Tuning a nanobody against a DUF4258 domain-containing protein

The target is a DUF4258 domain-containing protein from a Deltaproteobacteria bacterium: MGAGQLVEINKRLEPDEATKVISDIVRHGGEIVLSRHCRNRMNERNLSMHDLLAVLLNGVVEGSPEYSKEHEQYRYKVTGQTIDSGKATAVTVILNHRSILIVTVY

The starting nanobody, numbered sequentially like the target, is: QVQLQESGGGLVQPGGSLRLSCTASESSFIKYSMGWYRQISGKERELVARINAGDGRKDYSDSVKGRFTITRDNTKNTVYLQMNSLKRGDTAVYYCNAKETFEPFRISIWGQGTQVTVSS

The predicted pose of the binder on its target:
């Protein structure tokens, strides 16, 4: 049971809307695709999968989304707390109504 | 976290064979469901073959049944795709995929792809 509302995946979403869409996809069994850069950055930052999930579930989209020609979609900066109360940002692309891509973390 | 590296692609004539390999960089390879997908130019990425963690159950798309075989070697952290009786329609970039269910979440990791070209 993904989102109860239709999502236009090519449309720029407002931060509050993007926050809800991303957390809904994650919470309801959507696919979380980890890029090679994301995985490398998680290792460099010593971030676990639990940390990433905490950020995606409980974080908020901050700043203005940037359009990515590579992914033909907007990138959303999801910022939240890690398990140990640290802070991290996951740069996230909404691929479709059931899938997100994590481009990098910082 | 696992990194995936594909190899074995190339140019082959119709009717020929190739074996693709995908090696994972992490020793916990055994927990992943592994698969091969392909992207034919101008089309969406599609499943070719998949092999479950644990029970080793294999699933194939109808277009490759009887011609392609997926296998895994957990001691080498490697999944293979044996492609026989290749057709021009098999030309694509082939991607390795690892999936893990981290309840209730679904984590997916992709390789960079290897080109297979079937032409005469």
């Amino acid at each position: 049971m993904g989102a109860g509302q239709l999502v236009e995946i090519n449309k720029r979403l407002e931060p509050d809307e993007a926050t809800k869409v991303i957390s809904d996809i994650v919470r309801h069994g959507g696919e979380i695709v980890l890029s090679r850069h994301c995985r490398n950055r998680m290792n460099e930052r010593n971030l676990s999968m639990h940390d990433l999930l905490a950020v995606l579930l409980n974080g908020v989209v901050e700043g203005s989304p940037e359009y990515s020609k590579e992914h033909e979609q907007y990138r959303y900066k999801v910022t939240g707390q890690t398990i140990d109360s640290g802070k991290a940002t996951a740069v996230t692309v909404i691929l479709n109504h059931r899938s997100i891509l994590i481009v990098t973390v910082y | 976290q696992v990194q995936l590296q594909e190899s074995g692609g190339g140019l082959v004539q119709p009717g020929g064979s190739l074996r693709l390999s995908c090696t994972a960089s992490e020793s916990s390879f055994i927990k992943y469901s592994m698969g091969w997908y392909r992207q034919i130019s101008g089309k969406e990425r599609e499943l070719v073959a998949r092999i479950n963690a644990g029970d080793g159950r294999k699933d194939y798309s109808d277009s490759v049944k009887g011609r392609f075989t997926i296998t895994r070697d957990n001691t080498k952290n490697t999944v293979y795709l044996q492609m026989n009786s290749l057709k021009r329609g098999d030309t694509a970039v082939y991607y390795c995929n690892a999936k893990e269910t981290f309840e209730p979440f679904r984590i997916s990791i992709w390789g960079q792809g290897t080109q297979v070209t079937v032409s005469s």

All structures and binding effects here are computed rather than measured.

How does predicted affinity respond to p.Arg57Ser/p.Phe105Tyr/p.Ser108Ala? Binder Arg57, in CDR2, has no stable target contact. In CDR3, Phe105 rests on target Val26, Leu53 and Leu57, and Ser108 hydrogen-bonds to target Glu31.

Result: Predicted affinity falls sharply, and the starting design remains the running best. No reliable pose emerges to show why.

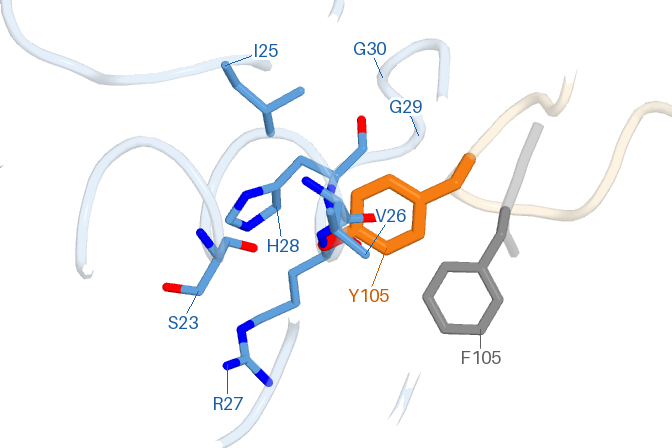
The p.Phe105Tyr change overlaid on the earlier pose, old side chain gray and new orange, with target residues including Val26 and Arg27 in blue. Here and below, any dashes link polar atoms that lie close in one sampled model; the text goes by what most predictions agree on, which may be fewer bonds.

Would p.Arg106Phe/p.Ser108Glu/p.Ile109Trp outcompete the running best? In CDR3, Arg106 pairs backbones with target Ile32, Ser108 bonds to target Glu31, and Ile109 leans on target Arg39.

Result: No, it is predicted to lose badly, with no dependable pose. A glutamate beside target Glu31 may be repelled, though the two aromatics could also be responsible.

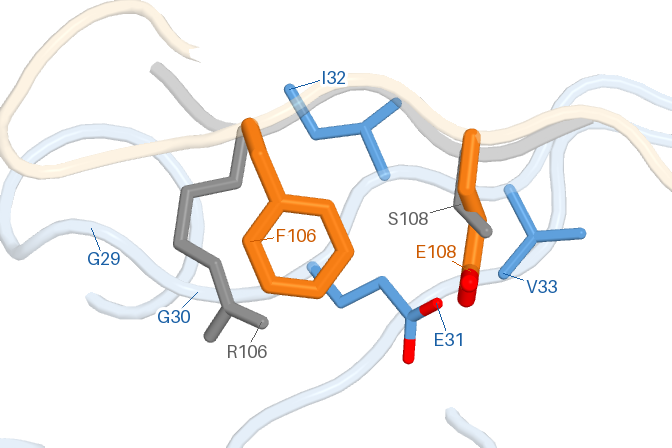
Changes p.Arg106Phe/p.Ser108Glu overlaid on the earlier pose, near target Glu31 and Ile32.

Suppose p.Pro104Arg/p.Phe105Tyr/p.Ser108Ala is introduced: what happens to binding? CDR3's Pro104 grazes target Arg27 and Gly29, Phe105 covers the target's hydrophobic Val26 patch, and Ser108 bonds to target Glu31.

Result: Predicted binding improves, making this the running best. Tyr105 keeps the patch, Ala108 loses the Glu31 bond but retains backbone pairing with target Ile32 and Leu34, and binder Glu103 gains a hydrogen bond to target His50. Arg104 has no lasting contact. The first candidate shares two of these changes, so their differing fates trace to position 57 or 104.

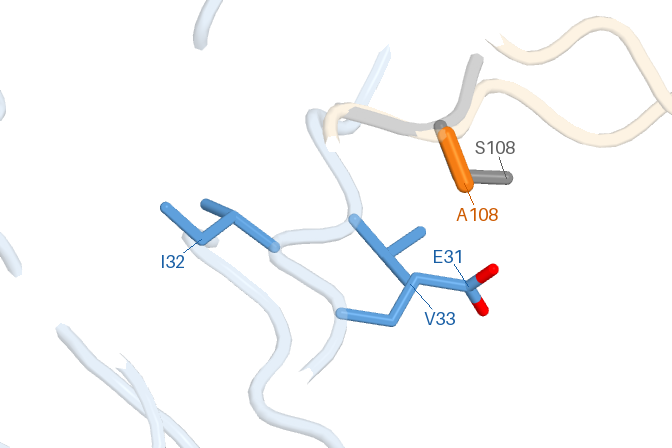
Change p.Ser108Ala beside target Glu31, Ile32 and Val33.

What does p.Phe102Tyr/p.Tyr105Met/p.Ala108Val do to predicted affinity? CDR3's Phe102 lies against target Met49, His50 and Leu53, Tyr105 covers the patch, and Ala108 touches target Glu31 and Val33.

Result: Predicted affinity falls. Tyr102 and Val108 keep their partners, but Met105 leaves target Leu57 for Gly29, Gly30 and Ile32, and binder Lys99 loses its salt bridge to target Glu31. Either loss could matter.

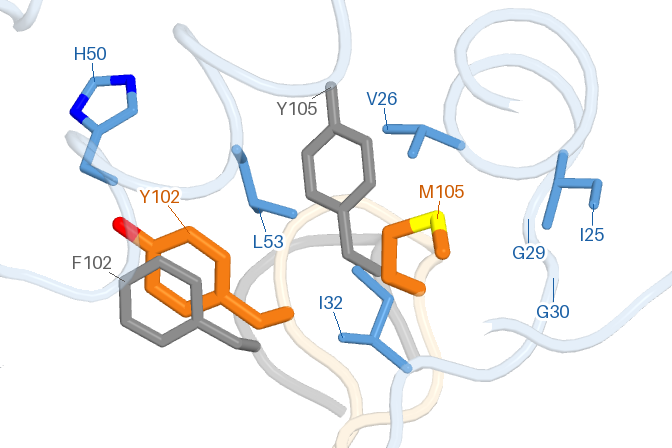
Changes p.Phe102Tyr/p.Tyr105Met with target Val26, Ile32, His50 and Leu53.

Would p.Glu103Lys/p.Arg106Ile/p.Ala108Gly beat the running best? Glu103 bonds to target His50, Arg106 pairs with target Ile32, and Ala108's methyl meets target Glu31 and Val33.

Result: No, it is expected to lose. Backbone pairing survives and Ile106 adds contact with target Glu31, but Lys103 touches His50 without bonding and Gly108 has no side chain to pack. Those losses may outweigh the gain.

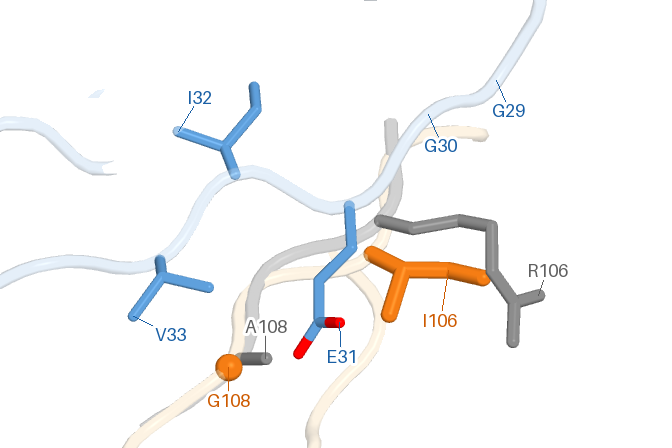
Changes p.Arg106Ile/p.Ala108Gly along target Gly29 to Val33.

If the binder carries p.Phe102Leu/p.Tyr105Ile/p.Ile109Arg, how does it fare? Both original rings touch target Leu53, and Ile109 touches target Arg39.

Result: Predicted binding changes little, and the running best stays. Leu102 keeps the ring's partners, Ile105 trades target Leu57 for Ile32, and Arg109 meets target Leu34 and Arg39. New contacts from binder Gln1 may offset the lost rings.

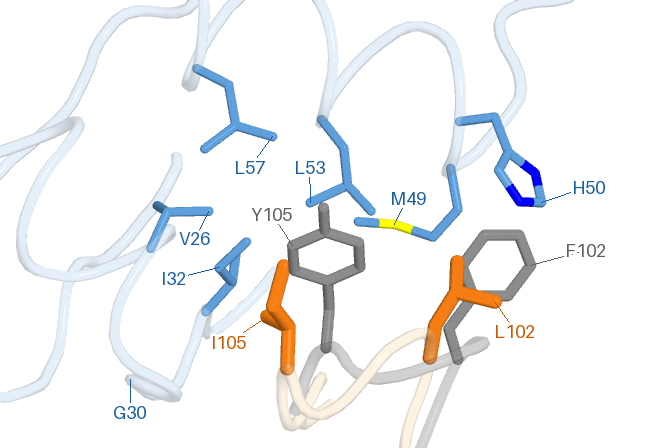
Changes p.Phe102Leu/p.Tyr105Ile with target Val26, Met49 and Leu53.

How does predicted affinity move with p.Lys58Thr/p.Glu100Phe/p.Arg106Asn? Lys58 in CDR2 and Glu100 in CDR3 lack steady target partners, while Arg106 pairs with target Ile32.

Result: Predicted affinity rises, and all three changes carry forward. Asn106 adds a hydrogen bond to target Gly29's backbone, while Thr58 and Phe100 stay unengaged. The backbones of framework Gln1 and Leu4 gain bonds to target Asn43 and Arg36, respectively. The extra bonds may help, but no single change can be credited.

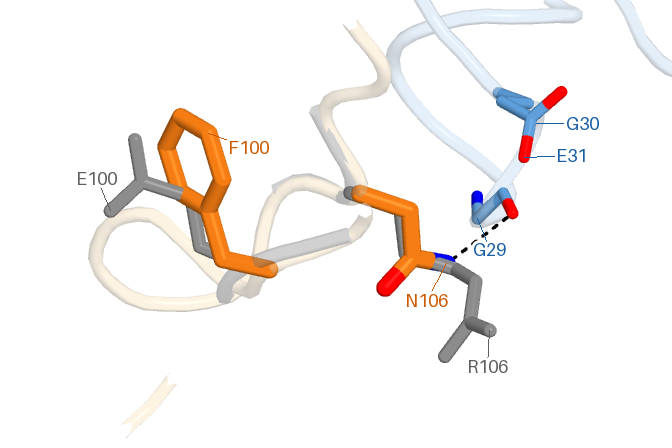
Changes p.Glu100Phe/p.Arg106Asn with target Gly29, Gly30 and Glu31.

Could p.Tyr105Arg/p.Ile107Asp/p.Ala108Tyr outcompete the running best? Tyr105 covers the patch, CDR3's Ile107 nestles among target Ile32, Leu34 and Met49, and Ala108 faces target Val33.

Result: No, a heavy loss is predicted, without a trustworthy pose. Burying charges against hydrophobic surfaces is probably costly, and Tyr108 may crowd the paired strands.

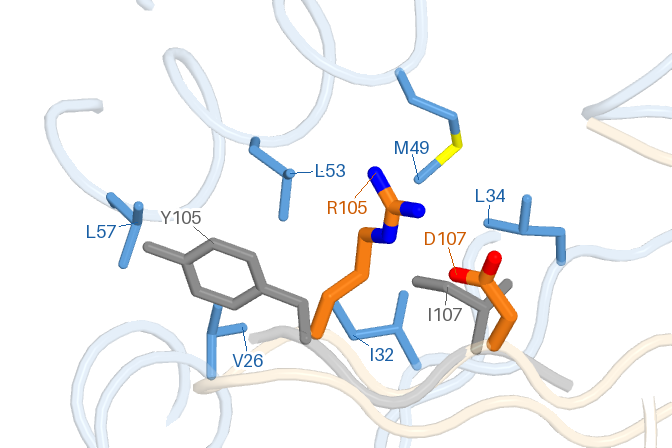
Changes p.Tyr105Arg/p.Ile107Asp overlaid on the earlier pose, near target Val26, Leu34 and Leu53.

Suppose p.Phe102Leu/p.Glu103Pro/p.Ile109Val is introduced: what follows? Phe102 touches target Met49, His50 and Leu53, Glu103 bonds to that histidine, and Ile109 now touches target Leu34 and Arg39.

Result: Binding is predicted to weaken greatly. Leu102 retains only His50, Val109 only Arg39, and Pro103 nothing steady. Leucine keeps all three partners in an earlier candidate, so the neighboring proline may be distorting the loop.

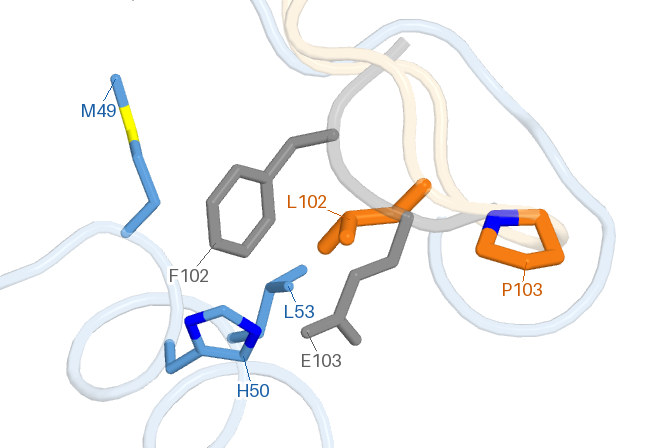
Changes p.Phe102Leu/p.Glu103Pro with target Met49, His50 and Leu53.

What happens to predicted affinity with p.Phe102Leu/p.Tyr105Ile/p.Ile109Thr? The two rings share target Leu53, and Ile109 spans target Leu34 and Arg39.

Result: Predicted affinity drops steeply, and the pose is uncertain. The same changes at 102 and 105 are tolerated alongside Arg109, which casts suspicion on the short, polar threonine, although the running best has also changed since.

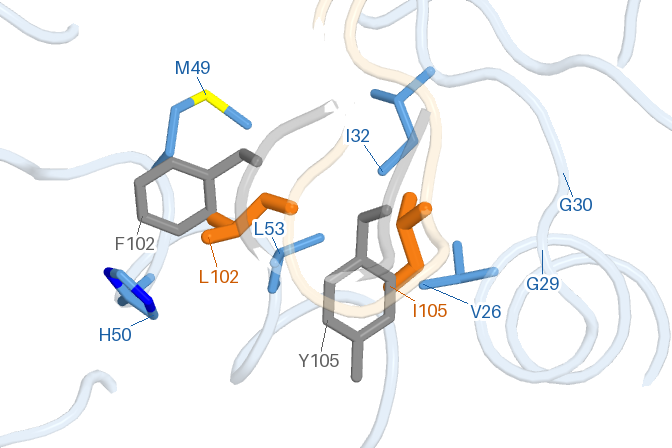
Changes p.Phe102Leu/p.Tyr105Ile with target Val26, His50 and Leu53.

Would p.Tyr105Ile/p.Asn106Val/p.Ile109Phe displace the running best? Tyr105 covers the patch, Asn106 bonds to target Gly29, and Ile109 meets target Leu34 and Arg39.

Result: No, it is predicted to lose. Phe109 keeps both partners, and Val106 swaps the Gly29 bond for backbone pairing with target Gly30. Ile105 misses target Leu53 and Leu57, a plausible cost, and two bonds from the binder's N-terminus vanish.

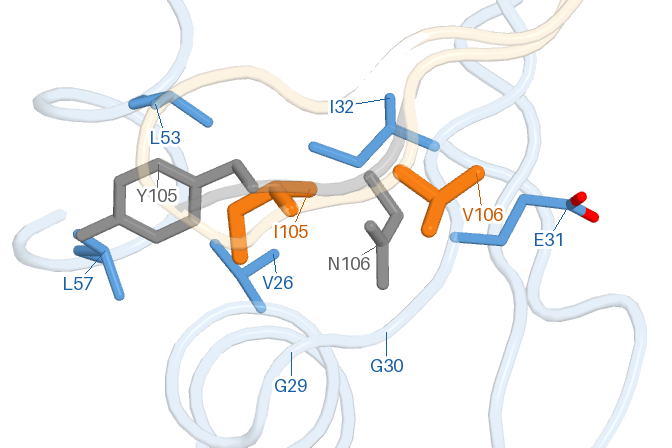
Changes p.Tyr105Ile/p.Asn106Val with target Val26, Gly30, Leu53 and Leu57.

If p.Asn106Lys/p.Ile107Met/p.Ala108Gly is introduced, what becomes of binding? The original residues run along target Gly29 to Leu34, with Ile107 also reaching target Met49.

Result: It is expected to weaken. Lys106 sits near the like charge of target Arg98, Met107 misses Met49, and Gly108 again gives up side-chain packing. Each could contribute.

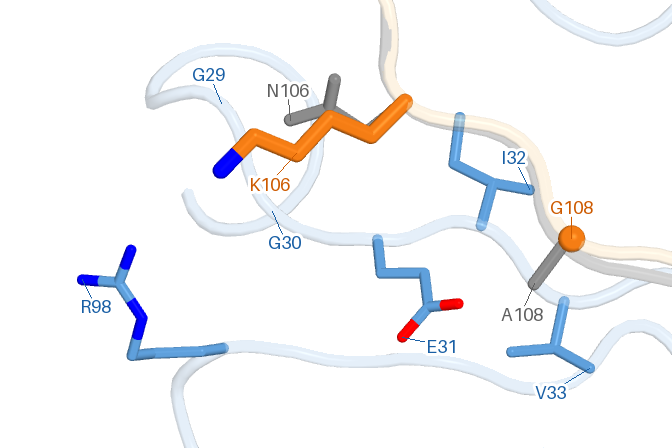
Changes p.Asn106Lys/p.Ala108Gly with target Glu31, Val33 and Arg98.

How does p.Lys99Arg/p.Arg104Tyr/p.Ile109Thr affect predicted affinity? CDR3's Lys99 forms a salt bridge with target Glu31, Arg104 brushes target Arg27, and Ile109 touches target Leu34 and Arg39.

Result: Predicted affinity falls sharply. Arg99 keeps the bridge, and Tyr104 finds no stable partner. Thr109 hydrogen-bonds to Arg39 and Leu34's backbone but no longer packs against that leucine, while binder Gln1 and Gln3 lose bonds. Polar contacts may be a poor substitute for packing here.

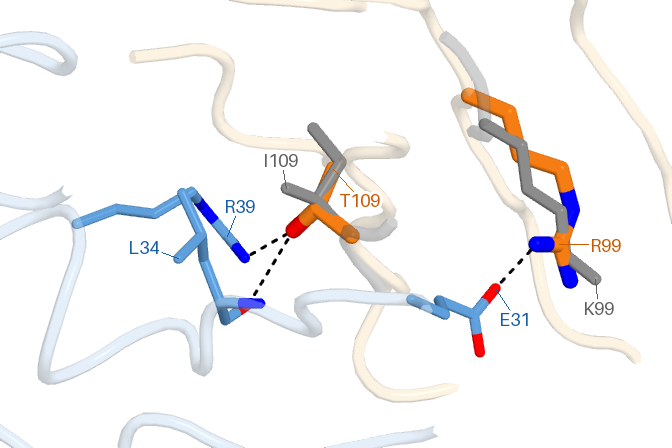
Changes p.Lys99Arg/p.Ile109Thr with target Glu31, Leu34 and Arg39.

Would p.Arg104Asp/p.Tyr105Glu/p.Ile107Trp outcompete the running best? Arg104 skims target Arg27, while Tyr105 and Ile107 cover hydrophobic surface including target Val26 and Leu34.

Result: No, it is predicted to trail far behind, with no credible pose. Glutamate probably suits the oily patch poorly, and tryptophan may be too large at 107.

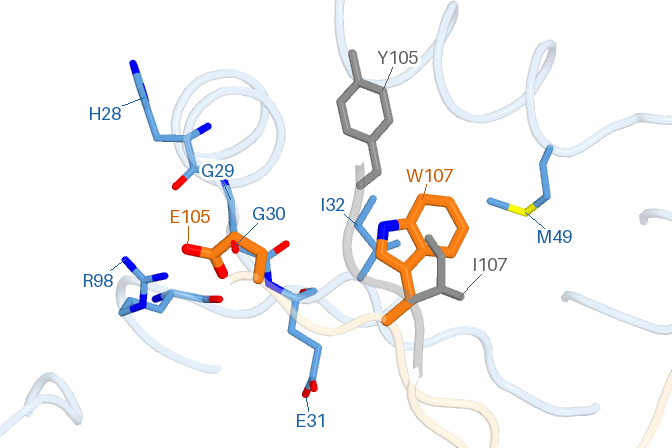
Changes p.Tyr105Glu/p.Ile107Trp overlaid on the earlier pose, near target Glu31, Ile32 and Met49.

Suppose the binder takes p.Lys99Phe/p.Tyr105Asn/p.Ile107Leu: what happens? Lys99 bridges to target Glu31, Tyr105 covers the patch, and Ile107 contacts target Ile32, Leu34 and Met49.

Result: Modelled binding weakens greatly, leaving the pose unresolved. Phenylalanine cannot form a salt bridge and asparagine offers little hydrophobic surface, so two anchors may disappear together.

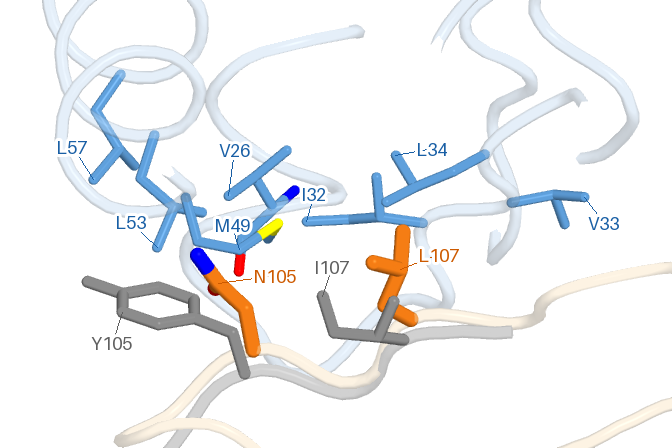
Changes p.Tyr105Asn/p.Ile107Leu overlaid on the earlier pose, near target Val26, Leu34 and Leu53.

Where does p.Phe102Leu/p.Tyr105Trp/p.Ile107Leu take predicted affinity? Phe102 and Tyr105 share target Leu53, while Ile107 contacts target Ile32, Leu34 and Met49.

Result: Predicted affinity falls. Trp105 keeps the whole patch, but Leu102 loses Leu53 and Leu107 holds only Leu34, suggesting that shape matters as well as hydrophobicity.

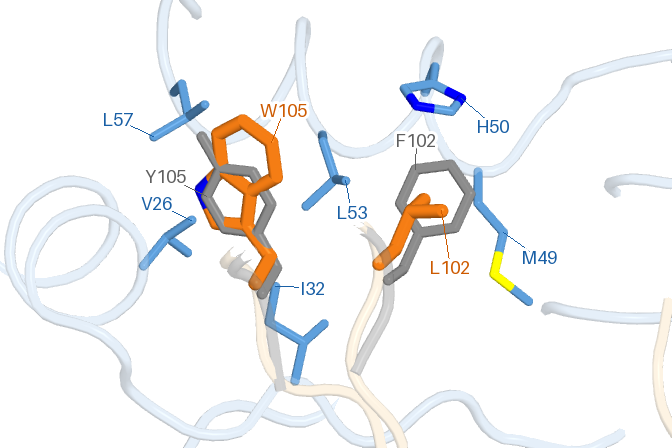
Changes p.Phe102Leu/p.Tyr105Trp with target Val26, Met49, Leu53 and Leu57.

Could p.Lys31Thr/p.Ala53Met/p.Asn106Arg beat the running best? Binder Lys31 in CDR1 and Ala53 in CDR2 make no stable target contact, and Asn106 bonds to target Gly29 and Ile32.

Result: Yes, by a wide predicted margin, and it becomes the running best. The restored Arg106 keeps only the Ile32 backbone pairing, and binder Thr31 and Met53 have no steady partners. Binder Phe29 newly reaches target Met49, perhaps through loop rearrangement, but the contacts do not explain so large a gain.

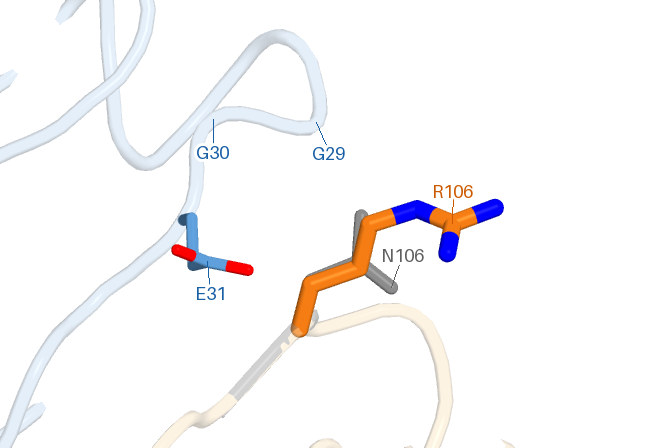
Change p.Asn106Arg beside target Gly29, Gly30 and Glu31.

If p.Phe29Trp/p.Phe102Tyr/p.Tyr105Pro is introduced, how does binding respond? CDR1's Phe29 and CDR3's Phe102 both touch target Met49, and Tyr105 covers the patch.

Result: It is predicted to weaken greatly. Trp29 keeps Met49 and Tyr102 adds a hydrogen bond to target His50, but Pro105 loses target Val26 and Leu57, and the binder shifts position. Proline's short, rigid ring is a plausible cause.

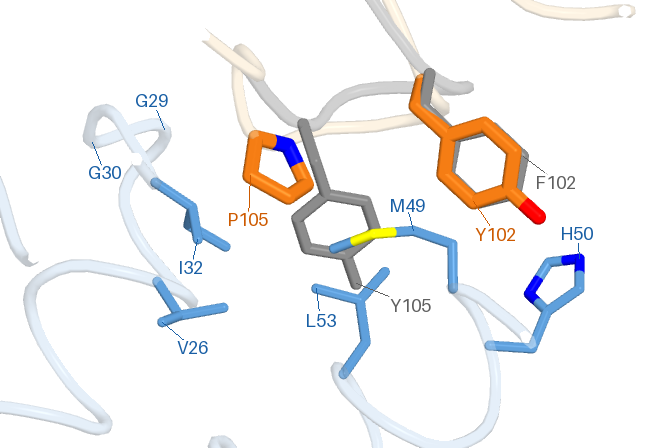
Changes p.Phe102Tyr/p.Tyr105Pro with target Val26, Ile32, His50 and Leu53.

The overall best, predicted to bind far better than the start, carries p.Lys31Thr/p.Ala53Met/p.Lys58Thr/p.Glu100Phe/p.Pro104Arg/p.Phe105Tyr/p.Ser108Ala: QVQLQESGGGLVQPGGSLRLSCTASESSFITYSMGWYRQISGKERELVARINMGDGRTDYSDSVKGRFTITRDNTKNTVYLQMNSLKRGDTAVYYCNAKFTFERYRIAIWGQGTQVTVSS

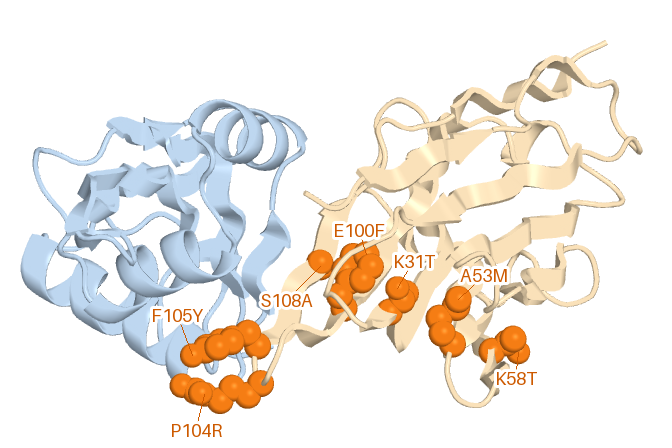
The final complex, target pale blue and binder pale orange, with side chains that differ from the start as orange spheres.

The predictions favor a CDR3 whose positions 106 and 108 pair backbones with target Ile32 and Leu34, with a small side chain such as alanine at 108. Around this they favor hydrophobic packing: phenylalanine at 102 against target Met49, His50 and Leu53, an aromatic ring at 105 across target Val26, Leu53 and Leu57, isoleucine at 107, and a side chain at least isoleucine's size at 109. Binder Lys99 and Glu103 supply polar links to target Glu31 and His50, while the binder's N-terminus engages target Arg39 and Asn43.

Candidates fare worse with charges at 105 or 107, asparagine or proline at 105, glycine or bulk at 108, or threonine or valine at 109. Every improvement includes changes at positions with little direct contact, so those deserve exploring too. Because the changes come in groups, each preference remains an inference.